# A nanobody interface with a bacterial pentapeptide repeat protein

The starting design was a 121-residue nanobody (VHH) that lay against a bacterial pentapeptide repeat-containing protein, using all three CDRs and part of its framework. All structures and binding effects described here were predictions from computer-generated interfaces, and none was measured.

Target sequence: MKKINFMLLLFLCLTGQIFGYNPEDLGKLQNSKNCPKCDLSGANFYETDLQEADLSGAILHLANLRRANLSGADLSGAMLFRADLFGADLTNTNLMGAKFCNTILPFGSIAVKDC

Starting nanobody sequence: QVQLQESGGGLVQAGGSLRLSCAASGRVSSSFTFGWFRQAPGKEREFVAAISLRDGSTNYADSVKGRFTISRDNAKNTVYLQMNSLKPEDTAVYYCAAEDIDYDGGPTRYWGQGTQVTVSS

Predicted complex (target, then binder):
């Protein structure tokens, strides 16, 4: 039991996917919308108001951003591998340098630019 | 640069139909996906429908499936939204938008100025 749990935990760490965000970083985003370089991997932002948020350099791999309001947000340099932005509002969103691989875009196209 | 001009909005009775047009000018390429968002008073902007210029594939919001049809005329760089069986809850400003899946700095999005659709009961 303990040995099996340790091996599972090690496997999850080595695959780079604990399938979860850093809870302190999520709290930072929820409290202030100020979360540069935050680890938000796999976080659920479905229909979430992220208007004008600072997410520059944020790690958003596998994040659910479906129908999120990202208008005016700063996503420059963000890491969006397998993120789902279907129906998201990207009006005036800064995406300079953001990384897209298997990323679902607001209209449903799949971006593979950075694979 | 791409510029988008919507047309075809107006007042219509519930159960009626309207056809919106979005004419694109400038550097339009087959990598673009065109679509529509709408914004009702006091609500956030929501996705309605989209069509790829590359392969003609379409996506629809669940609230409009079976009632709205998006189509394209690539020779005219124009996208159409046929809206049938209109309901009062379809009342909104409808915005045409375009996104490009093949750009170097992230998706580029272009927006029209919007056209009002009002559905009376």
């Amino acid at each position: 039991m303990k040995k099996i749990n340790f091996m599972l935990l090690l496997f999850l760490c080595l695959t780079g996917q604990i399938f979860g965000y850093n809870p302190e970083d999520l709290g930072k985003l929820q409290n202030s919308k100020n979360c540069p370089k935050c680890d938000l991997s796999g976080a659920n932002f479905y229909e979430t108001d992220l208007q004008e948020a600072d997410l520059s350099g944020a790690i958003l791999h596998l994040a659910n951003l479906r129908r999120a309001n990202l208008s005016g947000a700063d996503l420059s340099g963000a890491m969006l591998f397998r993120a789902d932005l279907f129906g998201a509002d990207l009006t005036n969103t800064n995406l300079m340098g953001a990384k897209f691989c298997n990323t679902i875009l607001p209209f449903g196209s799949i971006a593979v630019k950075d694979c | 640069q791409v510029q988008l001009q919507e047309s075809g909005g107006g007042l219509v009775q519930a159960g009626g139909s309207l056809r919106l047009s979005c004419a694109a000018s400038g550097r339009v390429s087959s990598s673009f996906t065109f679509g529509w968002f709408r914004q009702a008073p006091g609500k956030e902007r929501e996705f309605v429908a989209a069509i790829s210029l590359r392969d003609g594939s379409t996506n629809y919001a669940d609230s409009v499936k079976g009632r709205f049809t998006i189509s394209r005329d690539n020779a005219k760089n124009t996208v159409y939204l046929q809206m049938n069986s209109l309901k009062p809850e379809d009342t909104a400003v409808y915005y045409c938008a375009a996104e490009d899946i093949d750009y170097d700095g992230g998706p580029t999005r272009y927006w029209g100025q919007g056209t009002q659709v009002t559905v009376s009961s």

Residues were numbered sequentially along each chain, not by an antibody scheme, and belong to the binder unless labelled as the target's. The starting interface centred on target F107, which was surrounded by T33, F37, F47, A50, A97 and E99, while N59 and E99 hydrogen-bonded to its backbone. CDR3 extended over a neighbouring hydrophobic surface formed by target L90, L95, F100 and L105. Each variant was made from, and compared with, the best design at that point, termed the parent sequence.

## CDR3 along the target loop from L90 to M96

P107A replaced a CDR3 proline that rested against target L95, F100 and L105. Relative to the parent sequence, predicted binding improved, and the mutation was carried forward. The binder shifted so that A107 met target L90 and formed a backbone-to-backbone hydrogen bond with target N92. G105 paired similarly with target L95, and R109 bonded to the backbone of target A88. T33 lost its hydrogen bond to target S109, while E44 moved away from the like charge of target D49. Alanine has the amide hydrogen that proline lacks and allows more backbone conformations, which may have let CDR3 align with the target's main chain.

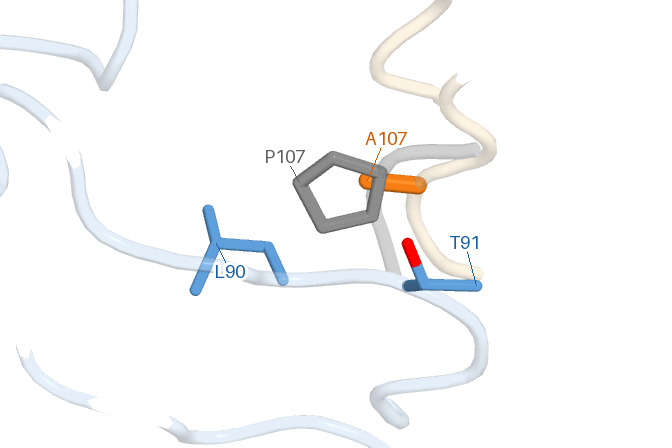
P107A near target L90 and T91, with the old binder laid onto the new pose, the old side chain in gray, the new one in orange and target residues in blue. Here and below, any dashes link polar atoms that lie close in one sampled model; the text counts only contacts that most of the models share.

G105P altered the glycine whose backbone was now paired with that of target L95. After this mutation, the binder was predicted to bind far more loosely. P105 touched target L95, M96 and K113 in a shifted pose, but the backbone bond was gone and Y103 no longer reached target K113. Proline cannot donate a backbone hydrogen bond or adopt many of glycine's conformations, and its added surface apparently did not compensate.

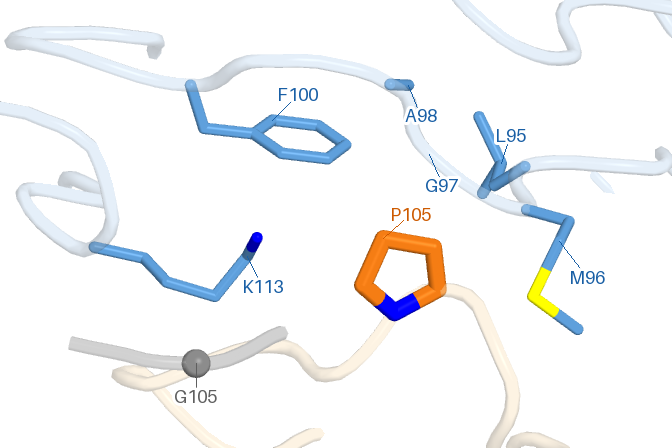
G105P with target L95, M96, F100 and K113, the old binder superimposed on the new pose.

A107Y put a large aromatic residue in place of the alanine that contacted target L90 and bonded to target N92. The variant was computed to be much weaker than the parent sequence. Y107 reached target L90 and L95, but the pose moved, the bond to target N92 disappeared, and Y103 left target F100 and K113. The ring probably took up too much room for the two backbones to stay close.

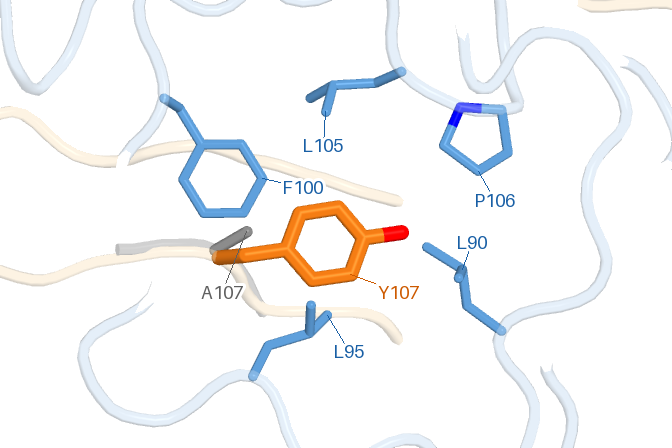
A107Y among target L90, L95, F100, L105 and P106, the old binder superimposed on the new pose.

## Around target F107 and G108

A97L enlarged an alanine at the base of CDR3 that lay against target F107. Predicted binding deteriorated relative to the parent sequence. L97 still contacted target F107, but R109 no longer did, and new hydrogen bonds from N59, G105 and A107 did not make up the difference. Leucine may have crowded a pocket in which alanine left room for the target's ring.

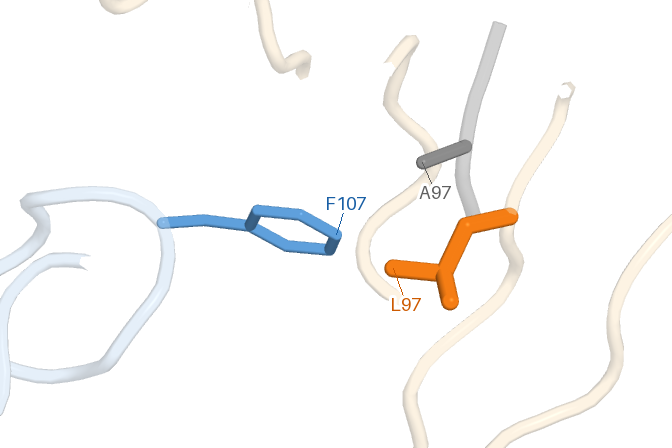
A97L beside target F107.

N59P changed a CDR2 asparagine that sat against target G108. With this mutation, the binder was expected to bind more tightly, and P59 joined A107 in the parent sequence. The proline touched the same target glycine, so the contacts did not explain the gain. One possibility is that its ring held this part of the binder in a suitable conformation.

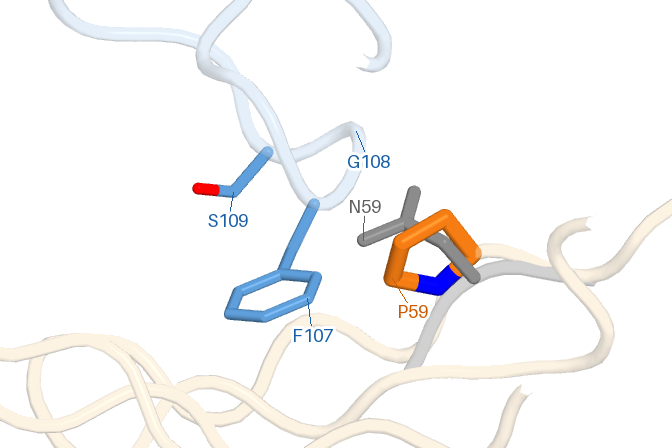
N59P alongside target F107, G108 and S109.

## The CDR loops on either side of the central pocket

Y103F and G106R were introduced together. Y103 lay against target F100 and K113, whereas G106 only grazed target T93 and L95. In the prediction, the variant was about level with the parent sequence, and neither mutation was retained. F103 kept the tyrosine's partners and added target A111. R106 ran along target N92, T93 and N94 and hydrogen-bonded to the backbone of the first. A107 also gained a backbone bond with target T93, while I101 lost contact with target L105. The added contacts thus brought no evident net benefit.

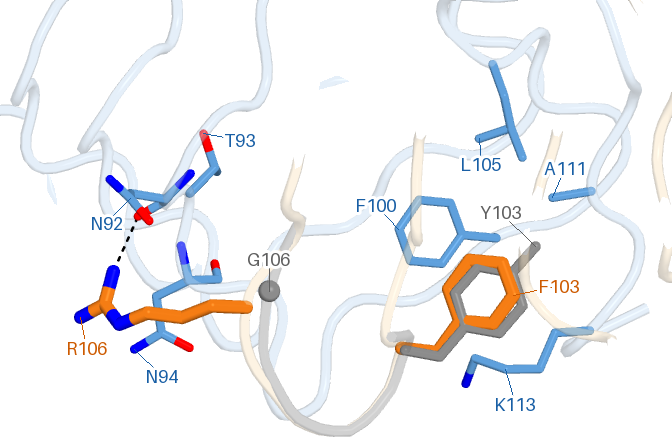
Y103F and G106R with target N92, T93, N94, F100, A111 and K113.

S52Q lengthened a CDR2 serine that made only marginal contact with target S109. Modelled binding deteriorated sharply against the parent sequence. Q52 had the same marginal contact, which left the large loss unexplained. The longer side chain may have been difficult to accommodate within CDR2.

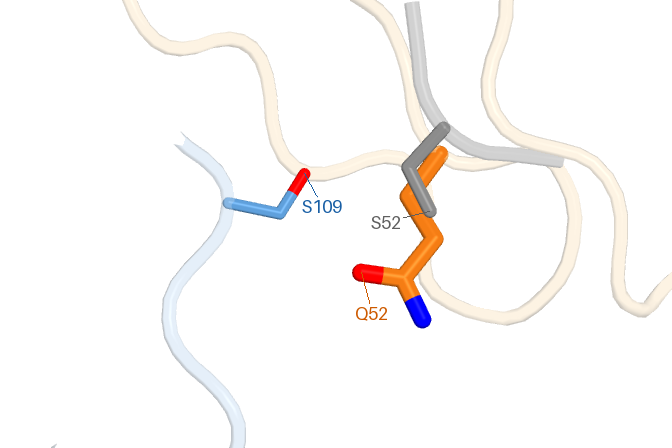
S52Q next to target S109.

Y103N exchanged the aromatic ring lying on target F100 and K113 for a short polar amide. After the exchange, the binder was predicted to bind far more loosely. It could not be placed reliably on the target, so no new contacts could be assigned. A ring can cover both a phenylalanine and the aliphatic stem of a lysine, and asparagine was probably too small and polar to do so.

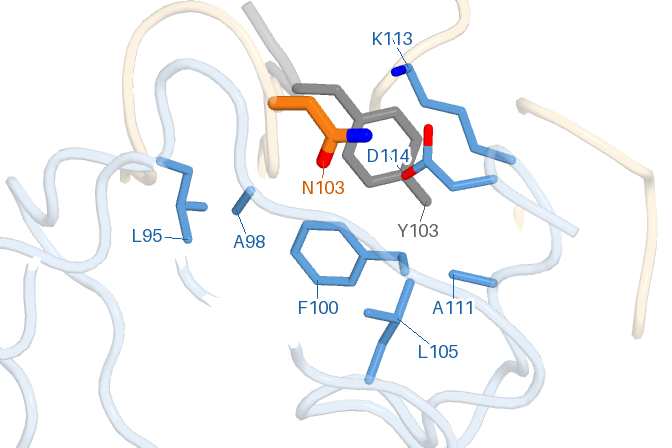
Y103N and the target surface that includes L95, F100, L105, A111 and K113.

T33W and A107N combined a change in CDR1, where threonine contacted target F107, with a change to the alanine that met target L90 and N92. The pair was computed to be much weaker than the parent sequence, and its binding geometry was uncertain. Tryptophan could have overfilled the central pocket, or asparagine could have suited the space beside target L90 poorly. The two effects could not be separated.

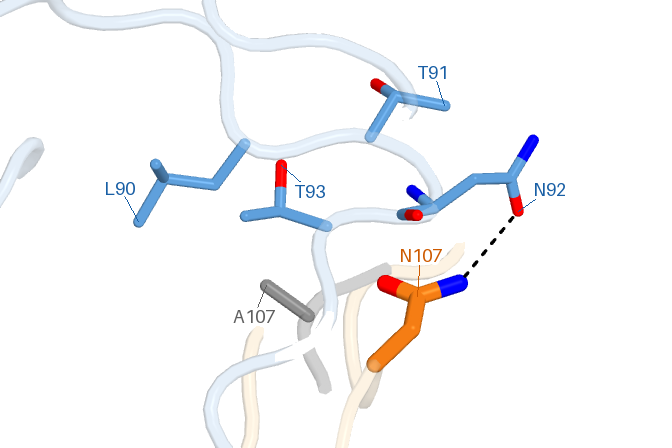
A107N, from the double variant, near target L90, T91, N92 and T93.

A98M and D104F enlarged two CDR3 residues at the fringe of the interface, where A98 brushed target F107 and D104 brushed target M96. Relative to the parent sequence, predicted binding fell steeply. No dependable arrangement of the complex emerged, and neither mutation could be singled out. Light contact with the target did not appear to guarantee room for larger hydrophobic groups.

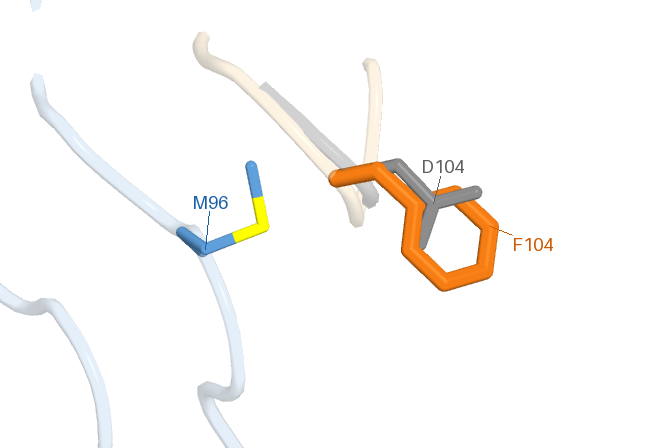
D104F, from the double variant, beside target M96.

Y103F alone removed the hydroxyl from the tyrosine that contacted target F100 and K113. After this mutation, the binder was expected to bind about as before, and the parent sequence was kept. F103 preserved both contacts and again reached target A111. Together with Y103N, this suggested that the ring mattered and the hydroxyl was dispensable.

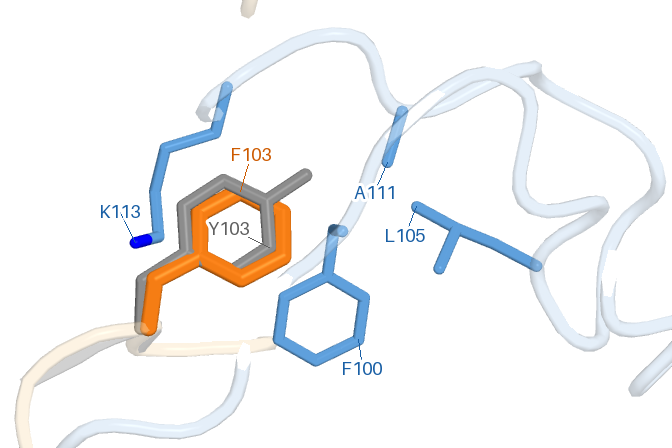
Y103F with target F100, L105, A111 and K113.

A98S was paired with Y103F, altering the alanine at the edge of target F107 as well as the tyrosine on target F100 and K113. This variant was modelled as looser than the parent sequence. S98 remained a marginal contact, and F103 met target F100, A111 and K113 as it had alone. Because Y103F by itself had been neutral, the loss pointed to A98S. The contacts offered no reason, although a polar group might have disturbed packing at the base of CDR3.

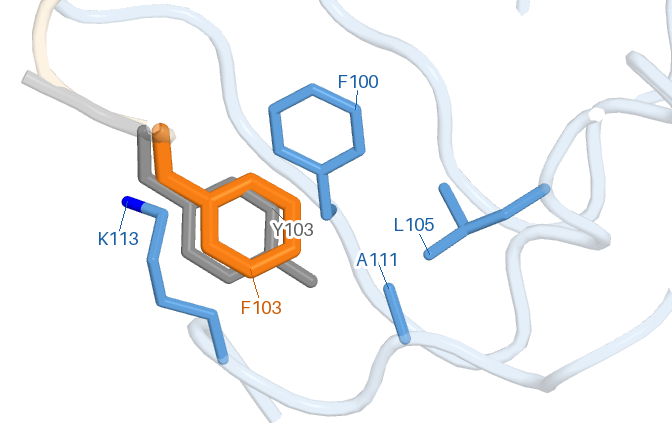
Y103F in the variant also carrying A98S, with target F100, L105, A111 and K113.

S57Y placed an aromatic ring at a CDR2 position that scarcely reached target S109. Predicted binding declined relative to the parent sequence, even though Y57 now lay against target G108 and S109. Glycine and serine offer little hydrophobic surface, so the ring may have gained too little to offset the cost of accommodating it.

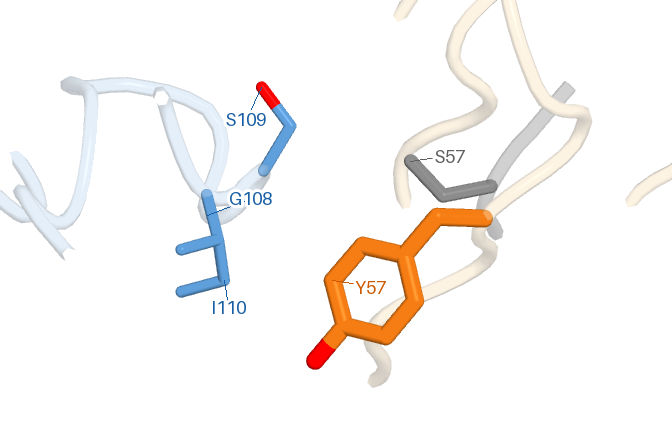
S57Y alongside target G108, S109 and I110.

## The pocket rim and the adjoining CDR3 loop

E99L and Y103P replaced the glutamate that contacted target P106 and F107 and the tyrosine that contacted target F100 and K113. With both mutations, the binder was predicted to bind far more loosely, and its position on the target was unresolved. The result was consistent with a need for a ring like tyrosine's at position 103, but the proline's backbone constraint or the loss of glutamate could also have contributed.

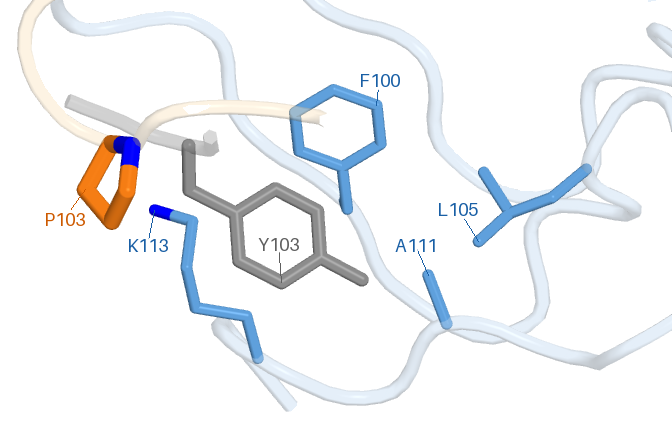
Y103P near target F100, L105, A111 and K113, with the variant laid onto the earlier design's pose.

A98V introduced a branched side chain at the alanine that lightly touched target F107. The variant was computed to be essentially indistinguishable from the parent sequence and was not carried forward. V98 stayed at the margin of target F107. Set beside the serine result, this suggested that a small nonpolar residue suited the position, perhaps for reasons internal to the binder.

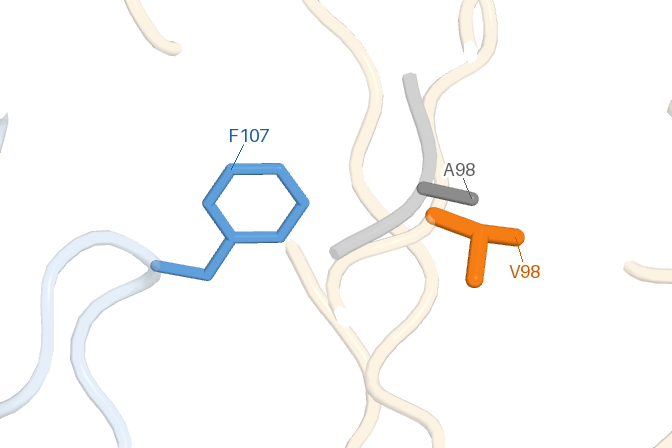
A98V beside target F107.

A97L and A107V enlarged two alanines, the first against target F107 and the second against target L90 and the backbone of target N92. Modelled binding deteriorated greatly relative to the parent sequence, and no trustworthy pose was obtained. A97L had already been unfavourable in an earlier parent. Branching close to the backbone at position 107 may have added to the penalty, but A107V was not examined alone.

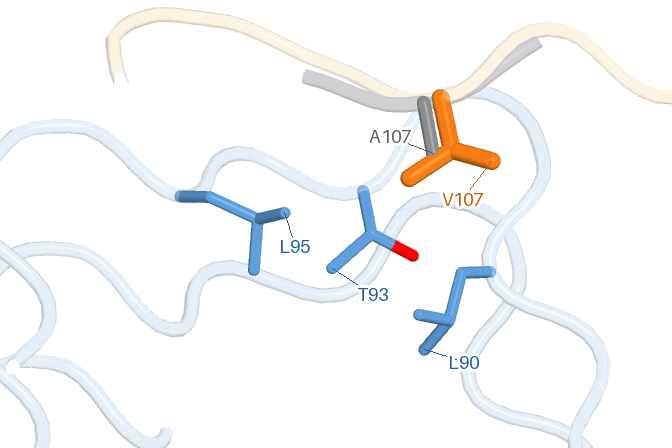
A107V, from the double variant, with target L90, T93 and L95.

D104N removed the charge from an aspartate that made glancing contact with target M96. After this mutation, the binder was expected to bind much as before, and the parent sequence stood. N104 settled more fully against target M96 without evident benefit. The negative charge therefore seemed to matter little here when side-chain size was preserved.

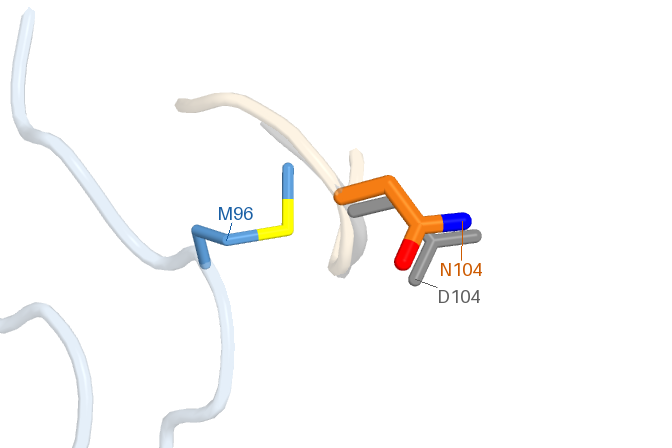
D104N next to target M96.

A50S and G106R changed a CDR2 alanine lining the pocket for target F107 and the CDR3 glycine that skimmed target T93 and L95. The variant was predicted to be tighter than the parent sequence, and both mutations were kept. S50 maintained contact with target F107 and added a hydrogen bond to its backbone. R106 again lay along target N92, T93 and N94, bonding to the backbone of target N92. A107 gained a backbone bond with target T93, and I101 parted from target L105. Since G106R had given no gain alongside Y103F, the serine's hydrogen bond was a plausible contributor. However, A50S was never examined alone, so the improvement could be assigned only to the pair.

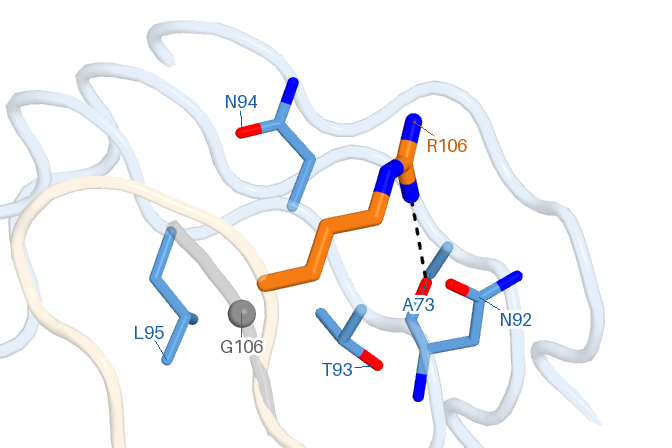
G106R in the variant also carrying A50S, with target A73, N92, T93, N94 and L95.

## The interface as a whole

The best design carried A50S, N59P, G106R and P107A. Its interface was modelled with confidence, and its predicted binding was far better than that of the starting design.

Final nanobody sequence: QVQLQESGGGLVQAGGSLRLSCAASGRVSSSFTFGWFRQAPGKEREFVASISLRDGSTPYADSVKGRFTISRDNAKNTVYLQMNSLKPEDTAVYYCAAEDIDYDGRATRYWGQGTQVTVSS

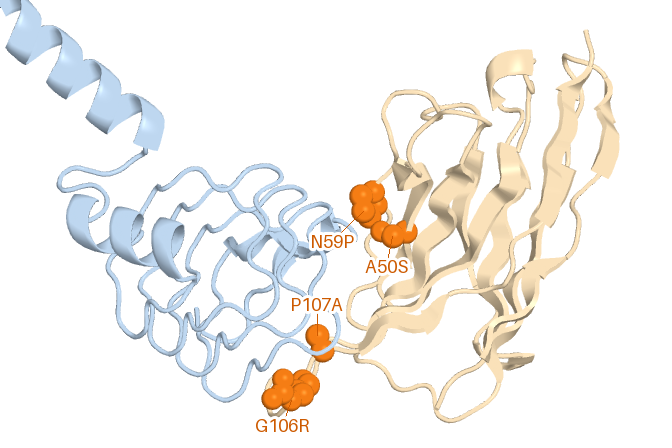
The final complex, with the target in pale blue, the binder in pale orange and the side chains that differ from the start as orange spheres.

The predictions favoured a binder that enclosed target F107 without crowding it. Aromatic F37 and F47 formed this pocket with T33, S50, A97, E99 and R109. Alanine was preferred to leucine at position 97, and a small hydrogen-bonding residue at position 50 was favoured in combination with R106. Nearby, proline suited position 59 against target G108.

The predictions also favoured close backbone pairing between CDR3 and target N92, T93 and L95, supported by glycine at position 105 and alanine at 107. Position 103 called for an aromatic ring, either tyrosine or phenylalanine, against target F100 and K113. Position 98 accepted alanine or valine, and position 104 aspartate or asparagine.

The changes to avoid, on these predictions, were proline at 105 or 107, bulk at 97 or 107, loss of the aromatic ring at 103, glutamine at 52, tyrosine at 57 and probably serine at 98. Larger side chains often touched more of the target without improving predicted binding, and preserving the fit of the backbone appeared to matter more.